# A nanobody against a DUF2344 protein: lysine, strands and helix

One lysine stands out at this site, projecting from a target loop into a cluster of acidic nanobody side chains. It belongs to a DUF2344 domain-containing protein from an unclassified Candidatus Omnitrophota. All structures here are computed, so every effect on binding is a prediction rather than a measurement.

Target sequence: MKLEVVFCKKGRLRYISHLDIVRLFQRAVRRSGVNVTLSQGFTPHYKIGFSNALKLGVESEGENSIFSIDGWIGQEEFKKRINEKLPEGVKIISCKKRF

Starting nanobody: QVQLVETGGGLVQTGGSLRLSCKASGRTSSVAAIGWFRQAPGKERDFVAKIVWRTGITTYADSVKGRFTISRDNASNMVYLLMNNLKPEDTAVYYCAAQLYYYPFSNEEEDYDYWGQGTQVTVSS

In silico complex, binder last:
């Protein structure tokens, strides 16, 4: 299944790089135990897509992303489990199934 | 909705060059990245190259690195694949594809939301 995710960034975390945001979500997923799909290749990574490149120094009320999930998870459970592993300043604010 | 149309395919000799074009139309503001794939007869569709729409960051398959160049013209909504030093193993149908979500670590077929119809490239020995 795929989940469309909106997240925000604020405070000091609005200044971290796009690559650091990507790494932050990779770590949060790993620590959450949520079964996010792994990419193929020599060094697999969680399949997380971003609709636009994040800009340094800009607060965002909502950034669009997509998570590929192996199997099933409830939308509120996904949001809760990932948010528990995110640092202060980045938060998933909504999560919807994409069919 | 995004429509993609490839042009520029054809017959070329080994060592030759060819430039493929991909015209994007429709809701192109939603596109995060454009890529090229190719499919040789009897084989699966393989990743060739990708360009991130807003940043211009490029990614290449190892088999084409140093020979192929992907580029974008923002004004015309065009993406180009310049193919130099072509080899017979480059013979394939080449497809342009669009990602609505940019995947930093994945270039799999399923990560692309819209596809062109393809253009044939034939490299003769």

Numbering runs sequentially along each chain, with no antibody scheme. The lysine is target Lys47, which forms salt bridges with Glu108, Glu110 and Asp111 in the binder's CDR3 loop. Binder Asp113 pairs with target Arg98. Earlier in CDR3, Tyr101 and Tyr103 lie on the target's strands, Tyr102 hydrogen-bonds backbone to backbone with target Phe50, and Pro104 and Phe105 reach a helix.

Each round mutates the current lead, and its mutations carry forward only if the result is predicted to be better. All mutated residues are the binder's.

## The strand face and the neighbouring helix

Round 1 combines Tyr101→Phe with Ser106→Glu, both in CDR3, and is predicted to be harmful. Phe101 keeps the tyrosine's packing on target Gly49 to Ser51 and Asn64 to Ile66. Glu106 hydrogen-bonds to target Ser39 and rests against Lys47, both of which the serine only grazed. However, binder Glu108 loses target Gln40, and Tyr103 comes off Lys47. Another acid may crowd this corner, though the pairing leaves the cause open.

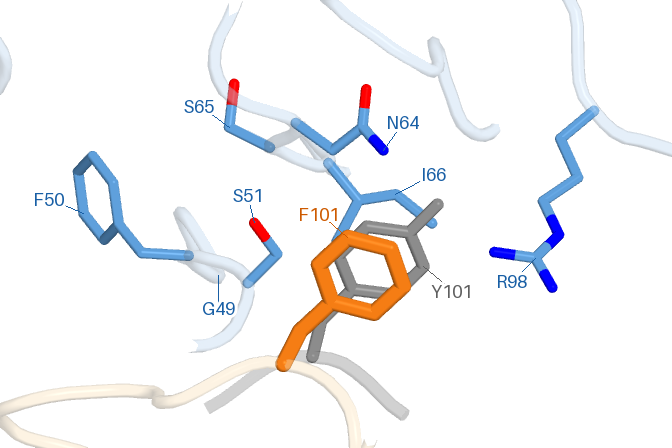
Tyr101→Phe beside target Gly49 to Ser51 and Asn64 to Ile66, with the old side chain gray, the new one orange and target residues blue. Here and below, any dashes link polar atoms that lie close in one sampled model; some don't hold up in repeat predictions, and the text doesn't count them.

In round 2, Tyr101→Thr and Phe105→Thr are predicted to be very harmful. The model no longer places the binder reliably. Threonine is probably too small to replace a ring spread across the strands, or one resting on target Val22, Gln26 and His45.

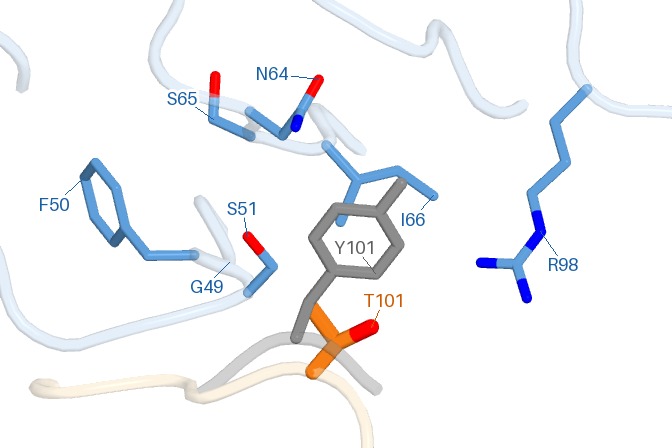
Tyr101→Thr near target Gly49 to Ser51 and Asn64 to Ile66.

Round 3 brings Arg54→Ser in CDR2 and Pro104→Asp in CDR3, a pair predicted to be helpful. Arg54 only brushed target Asn52, and the serine has no stable contact. Asp104 trades the proline's packing on target Val22 and Phe50 for a hydrogen bond to His18 and contact with Leu19, both in the helix. Binder Tyr102 also gains a hydrogen bond to His18 and packing on Asn52, while Phe105 leaves Gln26. Polar partners for the histidine plausibly explain the gain, and this design becomes the current lead.

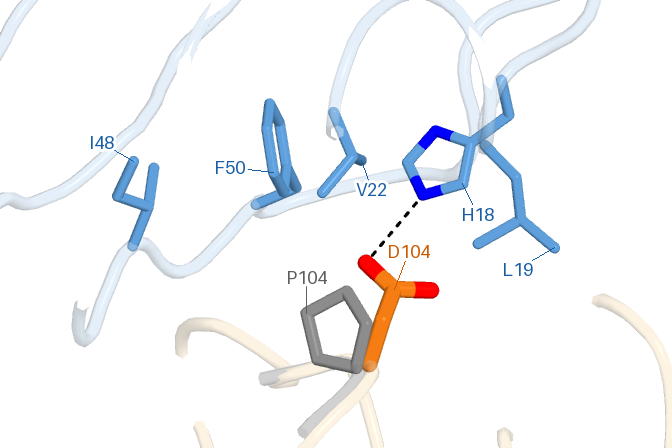
Pro104→Asp with target His18, Leu19, Val22 and Phe50.

## The aromatic run of CDR3

Round 4 makes Tyr101→Lys and Tyr103→Phe, which are predicted to be strongly harmful. In the current lead, the Tyr101 hydroxyl hydrogen-bonds to target Glu4. Lysine covers the same strand residues but loses that bond, despite its complementary charge. Phe103 stays on target Lys47, Ile48 and Gly49 but no longer reaches Ile66. A flexible chain may be a poor substitute for a flat ring on this face.

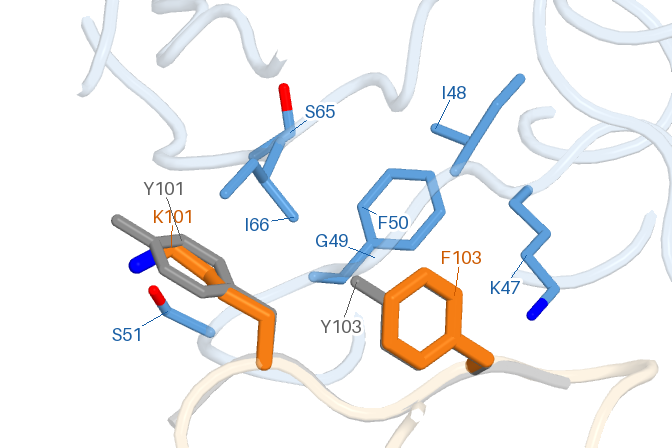
Tyr101→Lys and Tyr103→Phe over target Lys47 to Ser51, Ser65 and Ile66.

Tyr102→Lys and Tyr103→Ile, in round 5, are also predicted to be very harmful. Lys102 keeps the backbone bond to target Phe50, which needs no particular side chain, but loses the His18 bond and the packing on Phe50, Asn52 and Ala53. Ile103 falls short of target Ile66, and binder Asp104 leaves Leu19. Backbone pairing alone appears insufficient.

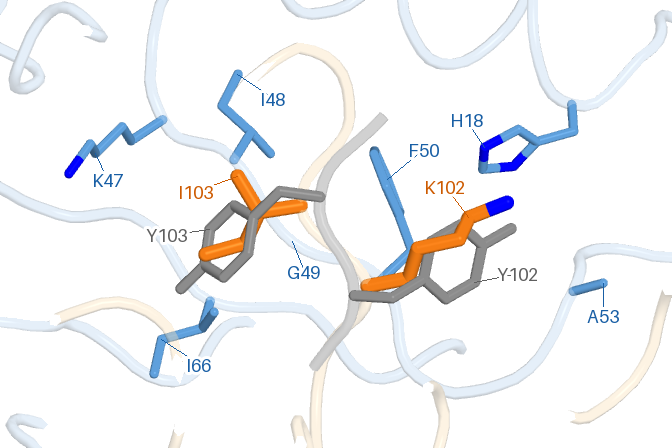
Tyr102→Lys and Tyr103→Ile with target His18, Lys47 to Phe50, Ala53 and Ile66.

Round 6 tries Tyr101→Phe with Tyr102→Trp and is predicted to be harmless, with no real change, so the current lead stays. Phe101 retains its packing without the bond to target Glu4. Trp102 keeps the backbone pairing, replaces the His18 hydrogen bond with packing, and adds target Ser51. Unless the effects cancel, the rings seem to matter more than their hydroxyls.

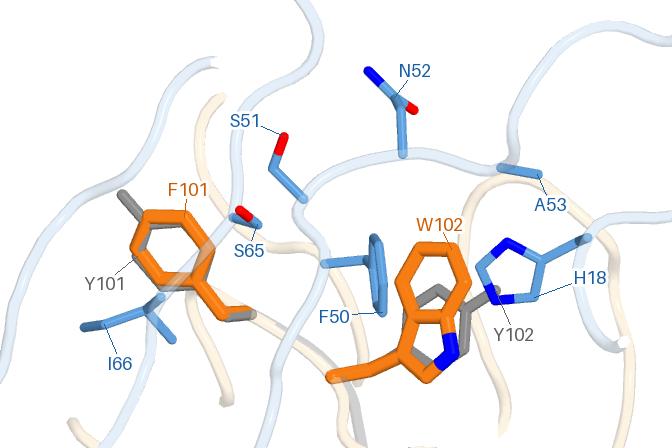
Tyr101→Phe and Tyr102→Trp with target His18, Phe50 to Ala53, Ser65 and Ile66.

## Between the helix and the lysine

In round 7, Phe105→Trp and Asp111→Gly are predicted to be severely harmful. No trustworthy bound arrangement emerges. Tryptophan may be too bulky for the phenylalanine's place on target Val22 and His45, while glycine removes a salt bridge to Lys47 and may loosen the loop. Either could be responsible.

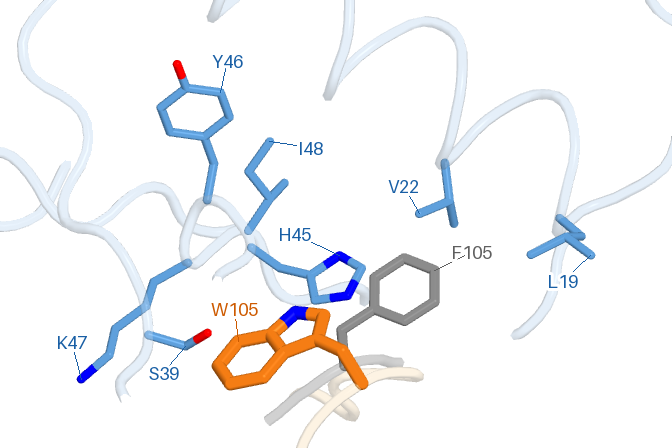
Phe105→Trp near target Leu19, Val22, His45 and Lys47.

Round 8 makes Phe105→His and Asp111→Thr, and the pair is predicted to be harmful. The smaller, more polar ring holds target His45 but loses Val22, and binder Asp104 shifts from Leu19 to Val22. Neutral Thr111 makes no lasting contact in place of the Lys47 salt bridge. Both hydrophobic contact and charge pairing appear to suffer.

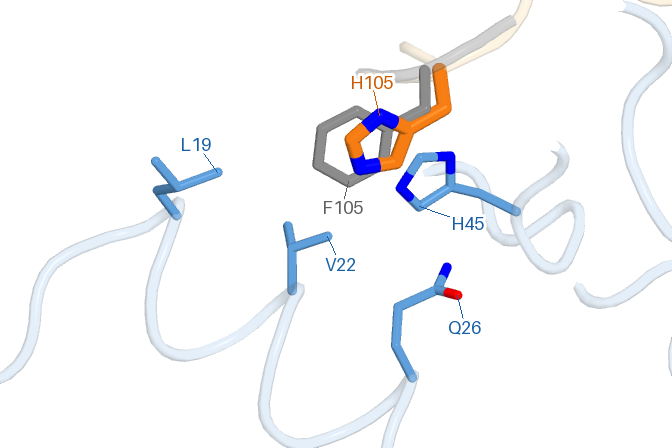
Phe105→His with target Leu19, Val22, Gln26 and His45.

For round 9, Ile34→Val in CDR1 and Tyr102→Phe are predicted to be helpful. Phe102 packs against target His18 instead of hydrogen-bonding to it, adds Ser51, and keeps Phe50, Asn52, Ala53 and the backbone bond. A plain ring may settle better here. Position 34 has no stable target contact before or after, so any contribution is probably indirect. Both mutations enter the current lead.

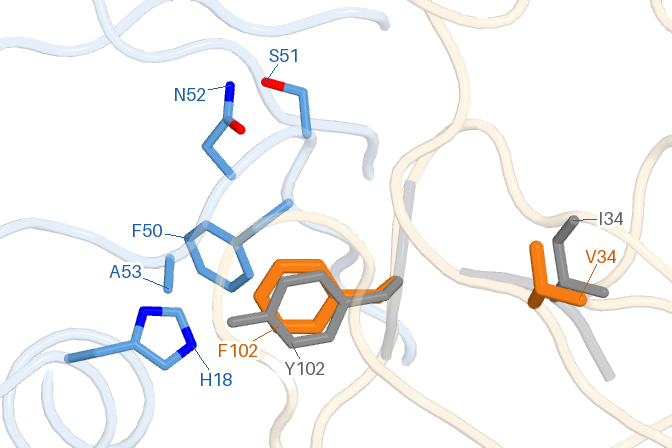
Tyr102→Phe and Ile34→Val, with target His18 and Phe50 to Ala53.

Round 10, Tyr103→Asp with Phe105→Thr, is predicted to be very harmful. Asp103 hydrogen-bonds to the backbone of target Ile48 but gives up packing on Lys47 and Gly49, and Thr105 keeps His45 without Val22. Between them, Asp104 loses target His18 and Leu19. Binder Glu110 gains a backbone bond to target Lys2, but the new polar contacts apparently cannot replace what the rings supplied.

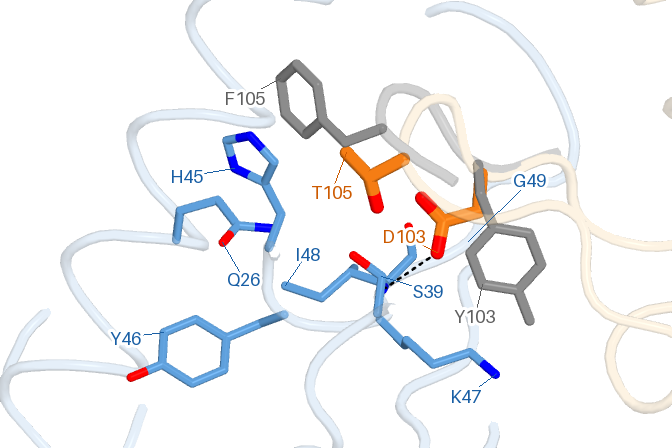
Tyr103→Asp and Phe105→Thr with target His45 to Gly49.

## The acidic rim and the core beside it

Asp104→His and Asp113→Gln, in round 11, are predicted to be strongly harmful. His104 still hydrogen-bonds to target His18 and packs more widely, on His18, Leu19 and Val22. Gln113, however, loses the salt bridge to target Arg98, and binder Tyr101 loses Glu4 and Asn64. The missing charge pair is a reasonable suspect, although the larger histidine could also displace the loop.

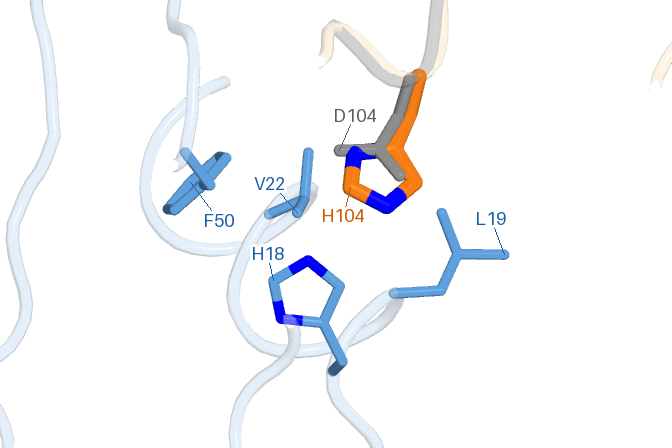
Asp104→His with target His18, Leu19, Val22 and Phe50.

Round 12 pairs Tyr101→Arg with the reversion Phe102→Tyr and is predicted to be very harmful. Arg101 hydrogen-bonds to target Ser51 but loses Glu4 and Asn64. Tyr102 bonds to target His18 and the Ala53 backbone, while its packing narrows to Phe50 and Asn52. Since earlier leads carried Tyr102, arginine is the likelier source of so large a loss.

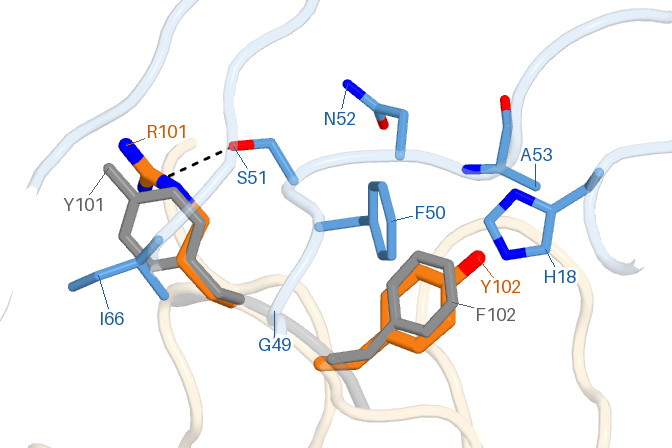
Tyr101→Arg and Phe102→Tyr with target His18, Gly49 to Ala53 and Ile66.

In round 13, Phe102→Tyr comes with Glu110→Met, and they are predicted to be harmful. The tyrosine again bonds to target His18 and the Ala53 backbone, and it leaves Ser51. Methionine gives up the Lys47 salt bridge and merely skims target Lys2 and Lys47, suggesting that this basic patch prefers an acid to a hydrophobic chain.

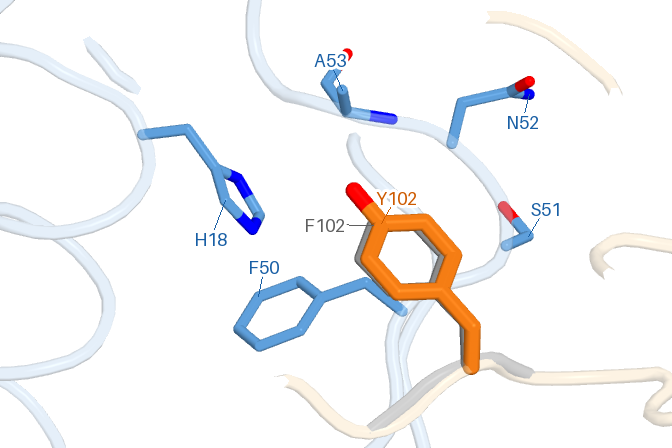
Phe102→Tyr with target His18 and Phe50 to Ala53.

Round 14 introduces Tyr101→Lys and Glu108→Asp, together predicted to be harmful. Lys101 again keeps the strand contacts without the Glu4 bond, and binder Ala32 in CDR1 loses its contact with target Ser51. Asp108 preserves the Lys47 salt bridge and its hold on target Gln40, trading Ser39 for packing on Lys47. Binder Asp104 and Asp111 gain packing on His18 and Lys47, respectively. With the acid's role intact, the lysine looks the likelier cause.

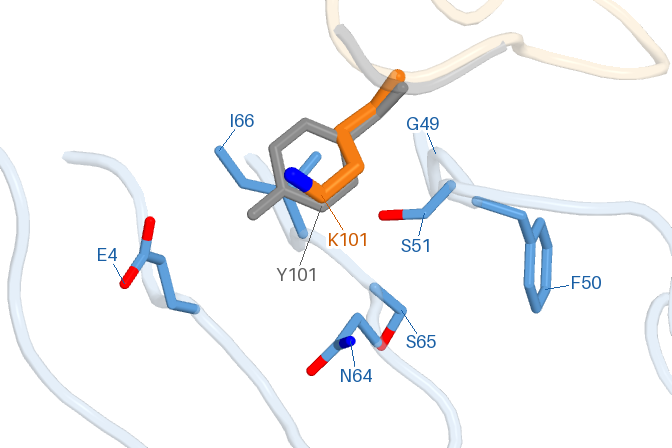
Tyr101→Lys with target Glu4, Gly49 to Ser51 and Asn64 to Ile66.

Tyr101→Lys with Asp113→Gly, in round 15, is predicted to be severely harmful. The binder's placement becomes uncertain, so no new contacts can be read. Removing both the ring on the strands and the partner of target Arg98 may leave that side poorly anchored.

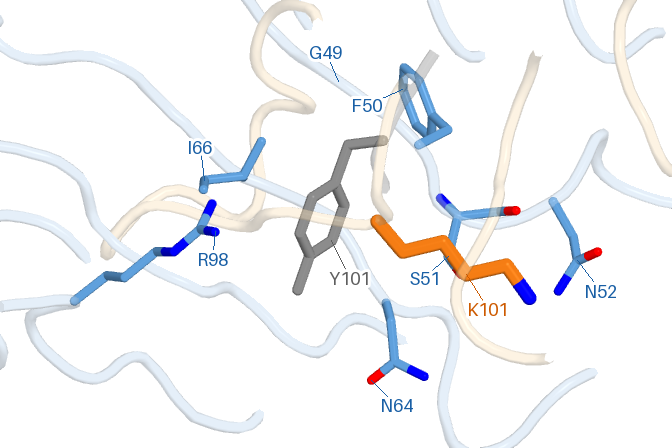
Tyr101→Lys laid onto the earlier design's pose, near target Gly49 to Asn52, Ile66 and Arg98.

## CDR2 and the lysine's partners

Round 16 makes Ser54→Thr and Asp111→Ala, which are predicted to be very harmful. Thr54 loses the serine's faint contact with target Asn52 and Ala53, and Ala111 cannot pair with Lys47. The whole binder shifts: Asp104 gains a backbone bond to target His45 and Phe105 meets Ser39 and Lys47, while Ala32 loses Ser51 and Tyr101 loses Glu4 and Asn64. Asp111 may therefore help hold the loop in position.

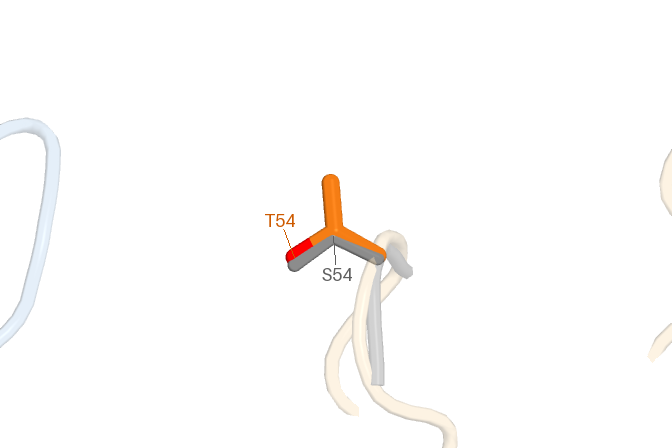
Ser54→Thr, with the old binder laid onto the new pose and no target residue close enough to draw.

In round 17, Trp53→Arg in CDR2 and Glu108→Asp are predicted to be helpful. Asp108 again keeps the Lys47 salt bridge and the bond to the Gln40 backbone, packing on Lys47 instead of Ser39. The shorter acid may fit more snugly. Binder Ser54 now packs on target Asn52, but neither residue at 53 contacts the target steadily, so the contacts cannot apportion the gain. Both mutations are kept.

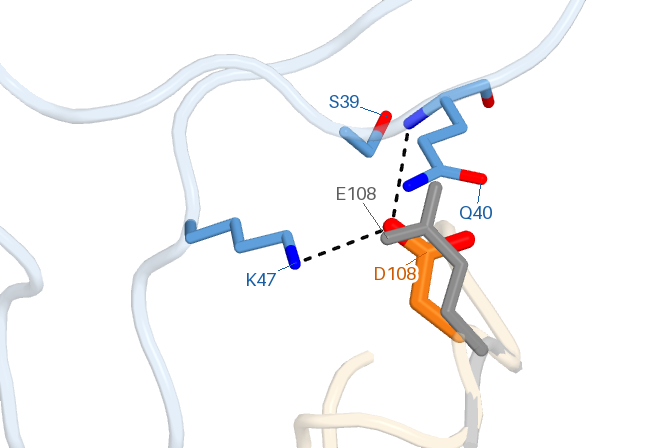
Glu108→Asp with target Ser39, Gln40 and Lys47.

## The whole interface

That design is the best of the run, predicted to be far better than the start and with a confidently modelled interface. It carries Ile34→Val, Trp53→Arg, Arg54→Ser, Tyr102→Phe, Pro104→Asp and Glu108→Asp.

Final nanobody: QVQLVETGGGLVQTGGSLRLSCKASGRTSSVAAVGWFRQAPGKERDFVAKIVRSTGITTYADSVKGRFTISRDNASNMVYLLMNNLKPEDTAVYYCAAQLYFYDFSNDEEDYDYWGQGTQVTVSS

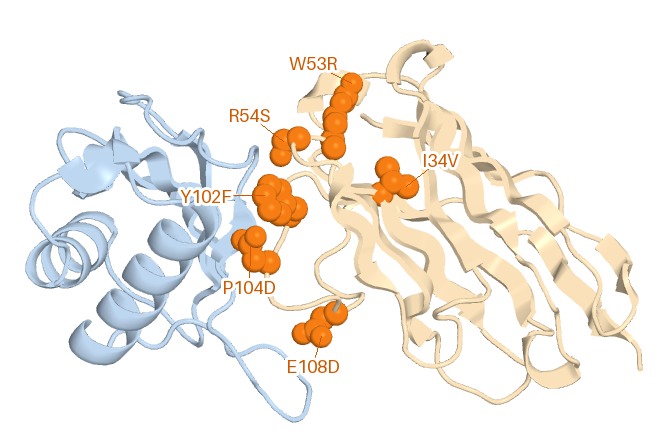
The final complex, with the target pale blue, the binder pale orange and side chains that differ from the start as orange spheres.

The predictions favor an aromatic CDR3 core with an acidic rim, though paired mutations make each preference an inference. Binder position 101 suits a ring across the target's strands, preferably tyrosine reaching Glu4. Position 102 suits phenylalanine beside target His18, with its backbone paired to Phe50. Tyr103 covers target Lys47 to Gly49, Asp104 offers His18 a polar partner, and Phe105 fits against Leu19, Val22 and His45.

Around that core, the models favor acids at binder 108, 110 and 111 for target Lys47, and at 113 for Arg98. They disfavor replacing the core rings with small or charged side chains, even when hydrogen bonds are gained, and every design that neutralizes one of those acids is predicted to bind less well.